# Changing a nanobody at its interface with a thioesterase

The target is the Tol-pal system-associated acyl-CoA thioesterase from Pseudomonadota.

Target sequence: MTEYRLPLRVYIEDTDAGGIVYYVNYLKYFERARTELIRALGIDKTAVMDDGSVFVVTSASIDYEAPARLDDQLEAIATVVRSGAAMIEFDQAVMRADEVLARGTVKVALTNGATGRPKRMPKTLRERLTGQR

Starting nanobody, numbered sequentially rather than by an antibody scheme: QVQLQESGGGLVQAGSSLRLACAATGSISDFNIVGWYRQAPGKQRGMVAIIFNGGSTHYADSVKGRFTISRDNAKNTVYLQMNSLKPEDTATYYCHALRVRLVLNLPDERDYWGQGTQVTVSS

A model of the two together, with the target as the first chain:
């Protein structure tokens, strides 16, 4: 199972006047975890790959269960649950220790950055996404 | 288009109960979080109670055990049951709904506020 757990701390810039993390920021935490998962699979520049390819989100859902607060230590988690020739489906969560704060599902597709058309992932990346060779 | 309308406010004596309702026009099922905020004169607006789309709830410490948030999806309405009211609960109460999604792959949030309903608790 291919999974990445990104430790992060909540800073004041992430929070509203009451010290609660803005709920939109959980989507940013999700994105960071996906980026680091792909980097850990050997793709050094993940925002725009060396050949100009770009991962784009094609669908996303998020359910919230409890708020995060200033100074909390969190983990943002991305787990590959399905992959195809040009797409990856992630289950994602934000955790505070053993407490789930948010859960979601995110699908991404590899695209040609210039044309926006779907693009097949390199074989090495596809093999690594399955947690094996 | 979503519009939020609060009702149920008023003047009551300490120890009384009130039930606020927030009726939404349009589709409230699109919102990740719905809740109640309050603002007393000279104070900042603060969270009172929120209910997440999965059903979990969260309360300000000052109201825990006295207030209960709930929603009725069939009526597209969110309620705040306020028991054991204190003079410190005097405020304008606002309904709030928040939608979080990606727009063109960028995180986006849209929030909607009601016009507010006054709650006054006398000793």
């Amino acid at each position: 199972m291919t999974e990445y757990r990104l430790p992060l701390r909540v800073y004041i810039e992430d929070t509203d006047a009451g010290g609660i993390v803005y709920y939109v920021n959980y989507l940013k935490y999700f994105e960071r975890a996906r980026t680091e998962l792909i980097r850990a699979l050997g793709i050094d520049k993940t925002a725009v790959m060396d050949d100009g390819s770009v991962f784009v989100v094609t669908s996303a859902s998020i359910d919230y269960e409890a708020p995060a607060r200033l100074d909390d230590q969190l983990e943002a988690i991305a787990t590959v649950v399905r992959s195809g020739a040009a797409m990856i489906e992630f289950d994602q969560a934000v955790m505070r220790a053993d407490e789930v704060l948010a859960r979601g599902t995110v699908k991404v597709a590899l695209t040609n950055g210039a044309t926006g058309r779907p693009k097949r992932m390199p074989k090495t990346l596809r093999e690594r996404l399955t947690g094996q060779r | 288009q979503v519009q939020l309308q609060e009702s149920g406010g008023g003047l009551v004596q300490a120890g009384s109960s009130l039930r606020l309702a927030c009726a939404a026009t349009g589709s409230i099922s699109d919102f990740n979080i719905v809740g109640w905020y309050r603002q007393a004169p000279g104070k900042q607006r603060g969270m009172v109670a929120i209910i997440f789309n999965g059903g979990s709830t969260h309360y300000a410490d000052s109201v825990k055990g006295r207030f209960t948030i709930s929603r009725d999806n069939a009526k597209n309405t969110v309620y705040l049951q306020m028991n054991s009211l204190k003079p410190e609960d005097t405020a304008t109460y606002y309904c709030h709904a928040l939608r979080v999604r990606l727009v063109l792959n960028l995180p986006d949030e849209r929030d909607y506020w009601g016009q507010g309903t006054q709650v006054t608790v006398s000793s």

Every structure and binding effect described here is a computational prediction, not a measurement.

## 1. L102E

The binder's Leu102, in CDR3, packs against the target's Leu27, Val57 and Ala60. What L102E produces is much weaker predicted binding, with no reliable pose. Glutamate probably pays heavily for burying its charge among these nonpolar side chains.

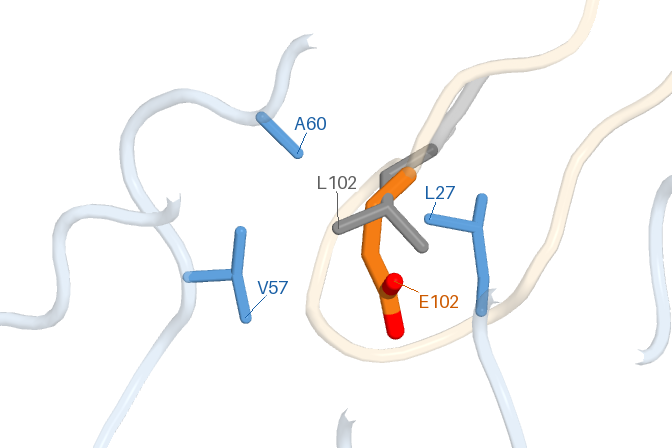
L102E beside the target's Leu27, Val57 and Ala60, with the old side chain gray, the new one orange and target residues blue. Throughout, dashed lines are the polar contacts of just the one model drawn; the discussion ignores those that don't recur across predictions.

## 2. S56H

Ser56, in the binder's CDR2, rests against the target's Glu65. S56H renders the binder less potent in the prediction. No convincing complex emerges, perhaps because the ring needs more room than this position offers.

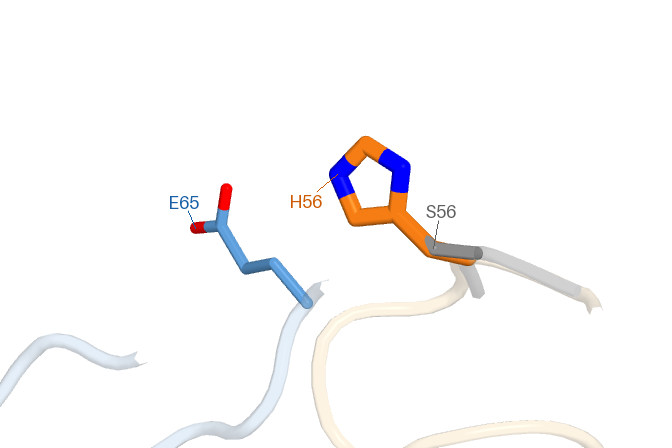
S56H beside the target's Glu65.

## 3. V100M+E109W

In CDR3, Val100 touches the target's Tyr23, Val24, Leu27 and Tyr64, while Glu109 packs against Val24 and hydrogen-bonds to its backbone. The model suggests that V100M+E109W leaves the binder holding far less tightly, without a dependable pose. Methionine may crowd the site, and tryptophan cannot accept a hydrogen bond as glutamate does; either could be responsible.

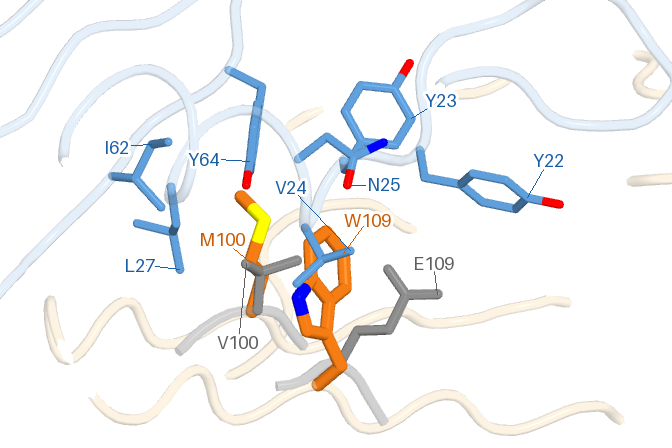
V100M+E109W laid onto the parent's pose, near target residues including Tyr23, Val24, Leu27 and Tyr64.

## 4. N32S+N53D

Asn32, in CDR1, hydrogen-bonds to the target's Ile62 backbone and touches Tyr64. Asn53, in CDR2, packs against and hydrogen-bonds to the target's Asp63. With N32S+N53D, the binder is predicted to bind far less readily, and its placement is uncertain. Aspartate may repel Asp63 and serine may fall short of Ile62, but the effects cannot be separated.

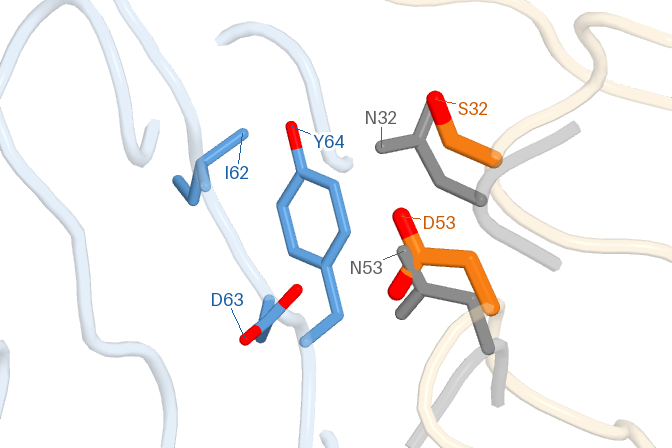
N32S+N53D beside the target's Ile62, Asp63 and Tyr64.

## 5. P107I

The binder's Pro107 lies against Leu27 and Lys28 on a target helix. There is reason to expect that P107I makes binding much weaker. The mutant has no credible pose although isoleucine is also nonpolar, suggesting that proline's compact ring or its restraint on CDR3 matters.

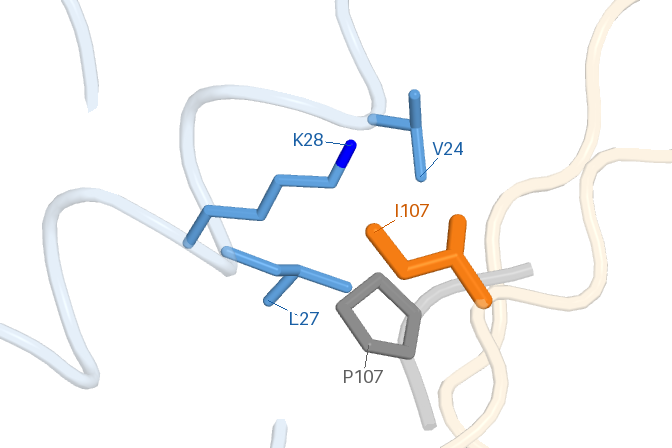
P107I laid onto the parent's pose, beside the target's Val24, Leu27 and Lys28.

## 6. H58D+V100I

His58, in CDR2, packs against the target's Pro67, and Val100 sits among the target's Tyr23, Val24, Leu27 and Tyr64. H58D+V100I produces far weaker computed binding, with no settled pose. Aspartate replaces a packing ring with a charge, while isoleucine may overfill valine's space. Neither is tested alone.

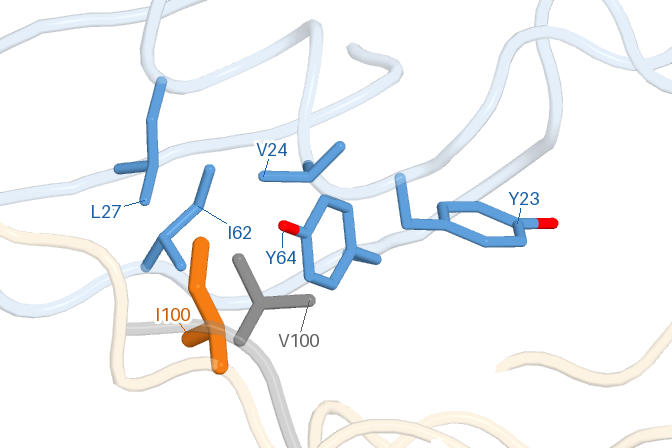
V100I laid onto the parent's pose, near target residues including Tyr23, Leu27 and Tyr64.

## 7. S56G

The binder's Ser56 contacts the target's Glu65. S56G renders the binder more potent in the model, and this mutant becomes the parent sequence. Gly56 only grazes Glu65, but the binder's Asn53 and Gly54 both gain hydrogen bonds to the target's Tyr64 backbone. Given the histidine result, less bulk or more flexibility probably lets CDR2 settle against the target strand.

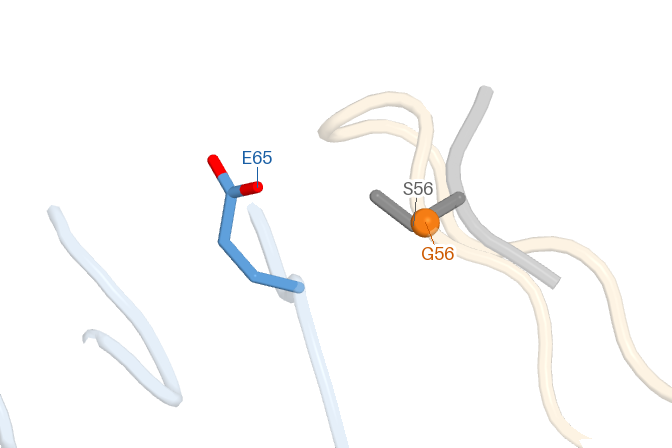
S56G beside the target's Glu65.

## 8. P107M

Pro107 packs against the target's Leu27 and Lys28. P107M is predicted to leave the binder attached far less tightly, with no trustworthy pose. A flexible nonpolar chain serves no better than a branched one, again pointing to proline's shape or rigidity.

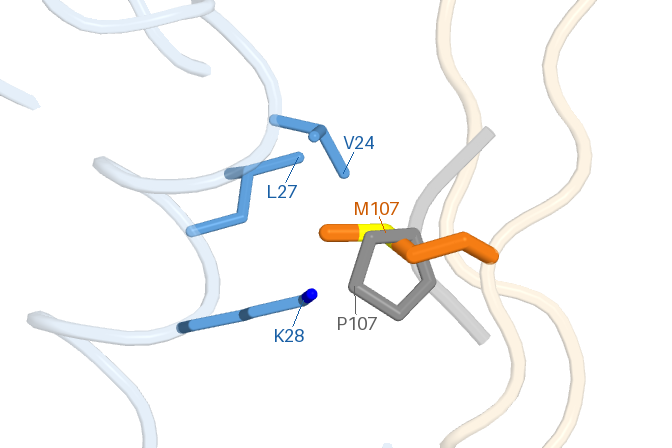
P107M beside the target's Val24, Leu27 and Lys28.

## 9. I33T

Ile33, in CDR1, touches the target's Tyr23 and Tyr64. Carrying I33T, the binder is expected to bind less readily. Threonine keeps the Tyr23 contact but loses Tyr64, so this smaller, more polar side chain appears unable to span both rings.

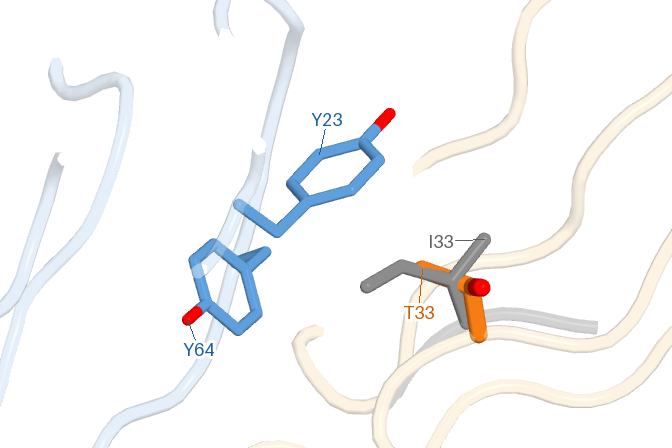
I33T beside the target's Tyr23 and Tyr64.

## 10. D108Y

Asp108, in CDR3, only brushes the target's Val24. The prediction is that D108Y makes binding stronger, and the change joins the parent sequence. Tyrosine hardly touches Val24 either. Elsewhere, the binder's Asn105 gains a hydrogen bond to the target's Phe55 backbone while losing its packing against Val57. The benefit may be indirect, through a shift in the loop.

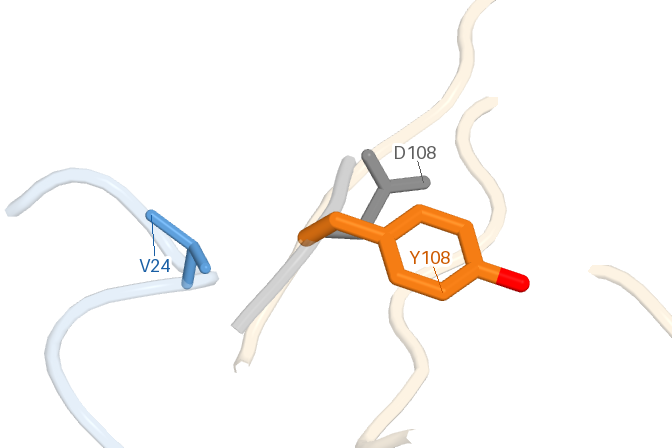
D108Y beside the target's Val24.

## 11. L98V+L104G

In CDR3, Leu98 packs against the target's Tyr23, and Leu104 skims the target's Val56 and Val57. What L98V+L104G produces is tighter modelled binding, so both changes enter the parent sequence. Val98 retains Tyr23, Gly104 barely reaches Val57, and the binder's Glu109 gains a hydrogen bond to the Tyr23 backbone. Meanwhile, the binder's Asn32 loses its bond to Ile62, and Leu102 loses contact with Ala60. Trimming the loop may let it seat better, though neither change can be credited alone.

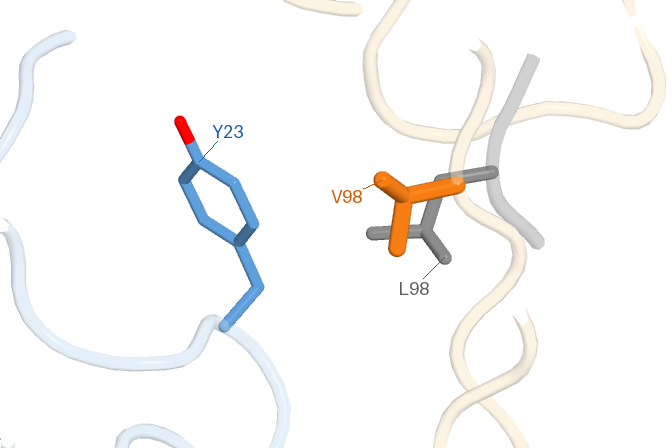
L98V beside the target's Tyr23.

## 12. N32Q

The binder's Asn32 now simply packs against the target's Tyr64. N32Q leaves predicted potency about the same and is not kept. Glutamine makes the same contact, so its extra length seems to add nothing.

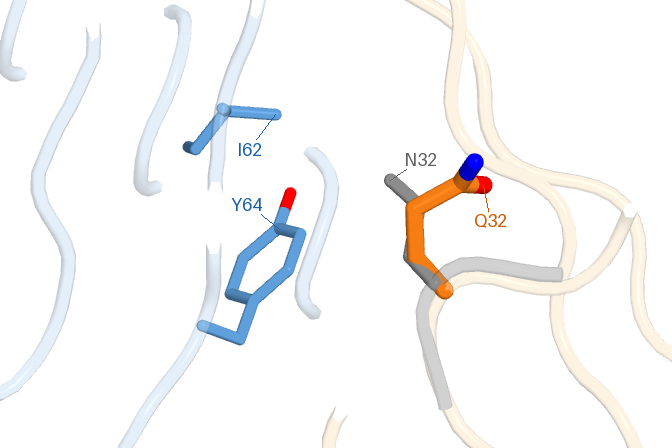
N32Q beside the target's Ile62 and Tyr64.

## 13. G104F+P107M

Gly104 scarcely touches the target's Val57, while Pro107 now packs against the target's Val24, Leu27 and Lys28. G104F+P107M most likely leaves the binder holding far less tightly, as the model finds no reliable pose. P107M alone was already very damaging in an earlier parent, so this says little about phenylalanine at 104.

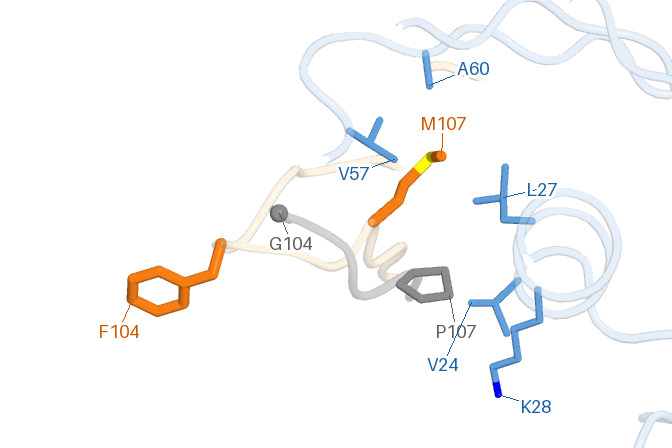
G104F+P107M near the target's Val24, Leu27, Lys28, Val57 and Ala60.

## 14. N53R

The binder's Asn53 hydrogen-bonds to the target's Asp63 and to the backbones of Ile62 and Tyr64. With N53R, the binder is computed to bind less readily. Arginine forms a salt bridge with Asp63 but gives up both backbone bonds. The binder's Gly54 also loses its bond to Tyr64, and Phe52 loses the target's Pro67, which Ile50 now touches. One charge pair apparently cannot repay the disturbance to CDR2.

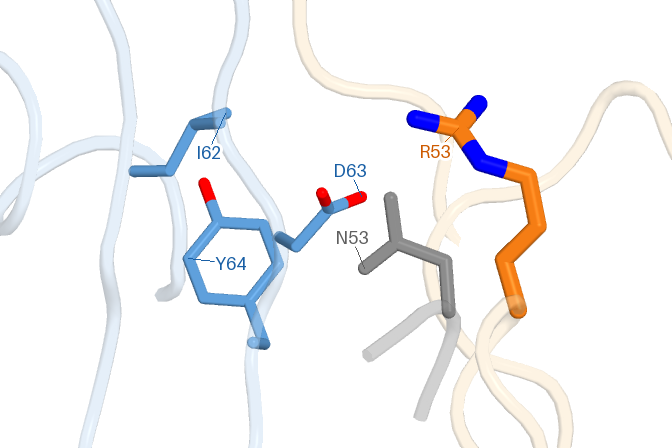
N53R beside the target's Ile62, Asp63 and Tyr64.

## 15. R101M

Arg101, in CDR3, has only a glancing contact with the target's Leu27. There is reason to expect that R101M makes binding neither stronger nor weaker, and the parent sequence stands. Methionine is equally peripheral, suggesting that the charge here contributes little.

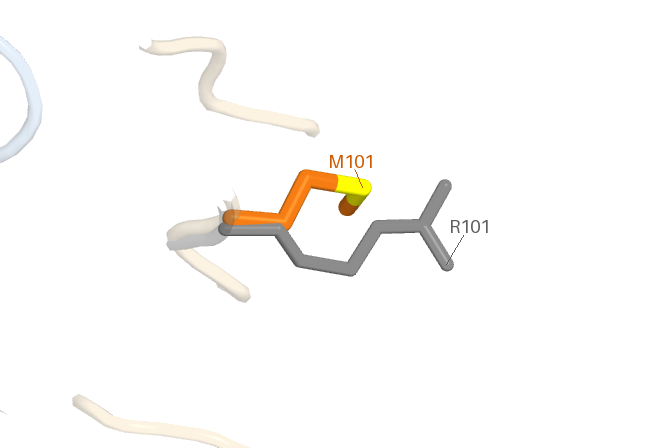
R101M, with no target residue close enough to be drawn.

## 16. N105F

The binder's Asn105 hydrogen-bonds to the backbones of Phe55 and Val57 on a target strand. N105F produces much weaker predicted binding. Phenylalanine merely brushes the target's Val54 and Phe55, although the binder's Leu102 regains Ala60. The likely cost is the two hydrogen bonds, which a nonpolar ring cannot supply.

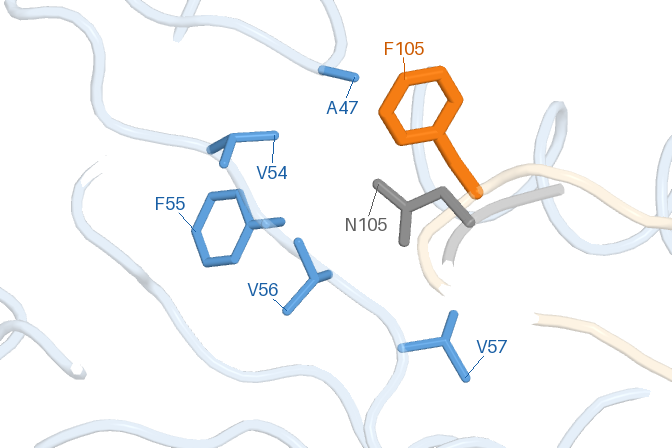
N105F near target residues including Val54, Phe55 and Val57.

## 17. R101H+Y108N

Arg101 and Tyr108 lightly touch the target's Leu27 and Val24, respectively. R101H+Y108N renders the binder less potent in the model. Both replacements remain peripheral; the binder's Val98 loses Tyr23, while Leu102 regains Ala60. The earlier mutants make the loss of tyrosine the likelier cause, but histidine at 101 is not tested alone.

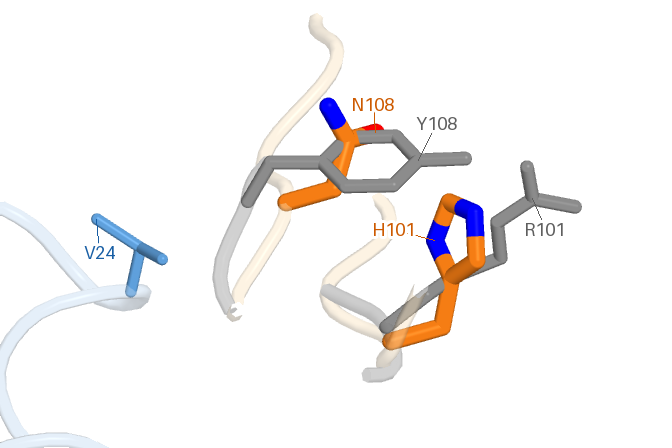
R101H+Y108N near the target's Val24.

## What this target wants from a binder

The best design carries S56G+L98V+L104G+D108Y. It has a confidently modelled interface and is predicted to bind far better than the starting nanobody.

Final sequence: QVQLQESGGGLVQAGSSLRLACAATGSISDFNIVGWYRQAPGKQRGMVAIIFNGGGTHYADSVKGRFTISRDNAKNTVYLQMNSLKPEDTATYYCHAVRVRLVGNLPYERDYWGQGTQVTVSS

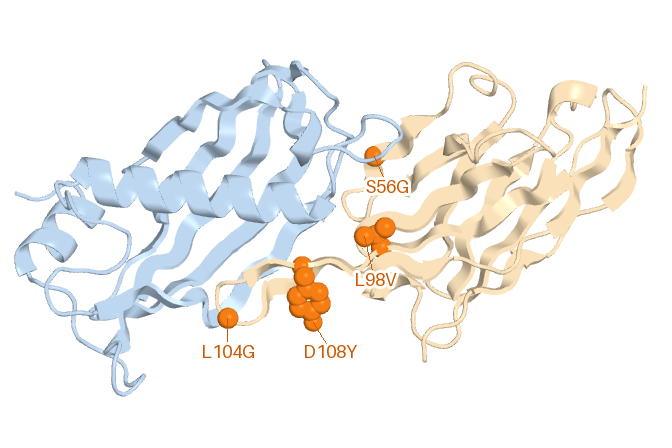
The final complex, with the target pale blue, the binder pale orange and side chains that differ from the start as orange spheres.

The predictions favor well-fitted nonpolar side chains over the target's Tyr23, Leu27, Val57 and Tyr64, supplied by the binder's Ile33, Phe52, Val98, Val100 and Leu102. Proline is preferred at 107, against the target helix, while Phe52 and His58 cover the target's Pro67.

Around this packing, they favor hydrogen bonds to the target's backbone: Asn53 to Ile62 and Tyr64, Gly54 to Tyr64, Asn105 to Phe55 and Val57, and Glu109 to Tyr23 and Val24. Glycine at binder position 56 and tyrosine at 108 seem to help indirectly, and valine at 98 with glycine at 104 is favored as a pair. Positions 32 and 101 tolerate the single changes tried.

The predictions argue against a negative charge at 102, a ring at 56, a smaller polar residue at 33, replacing Pro107, and trading the backbone bonds of Asn53 or Asn105 for a salt bridge or a nonpolar ring. Enlarging Val100 is also suspect, though it is only tested alongside other changes.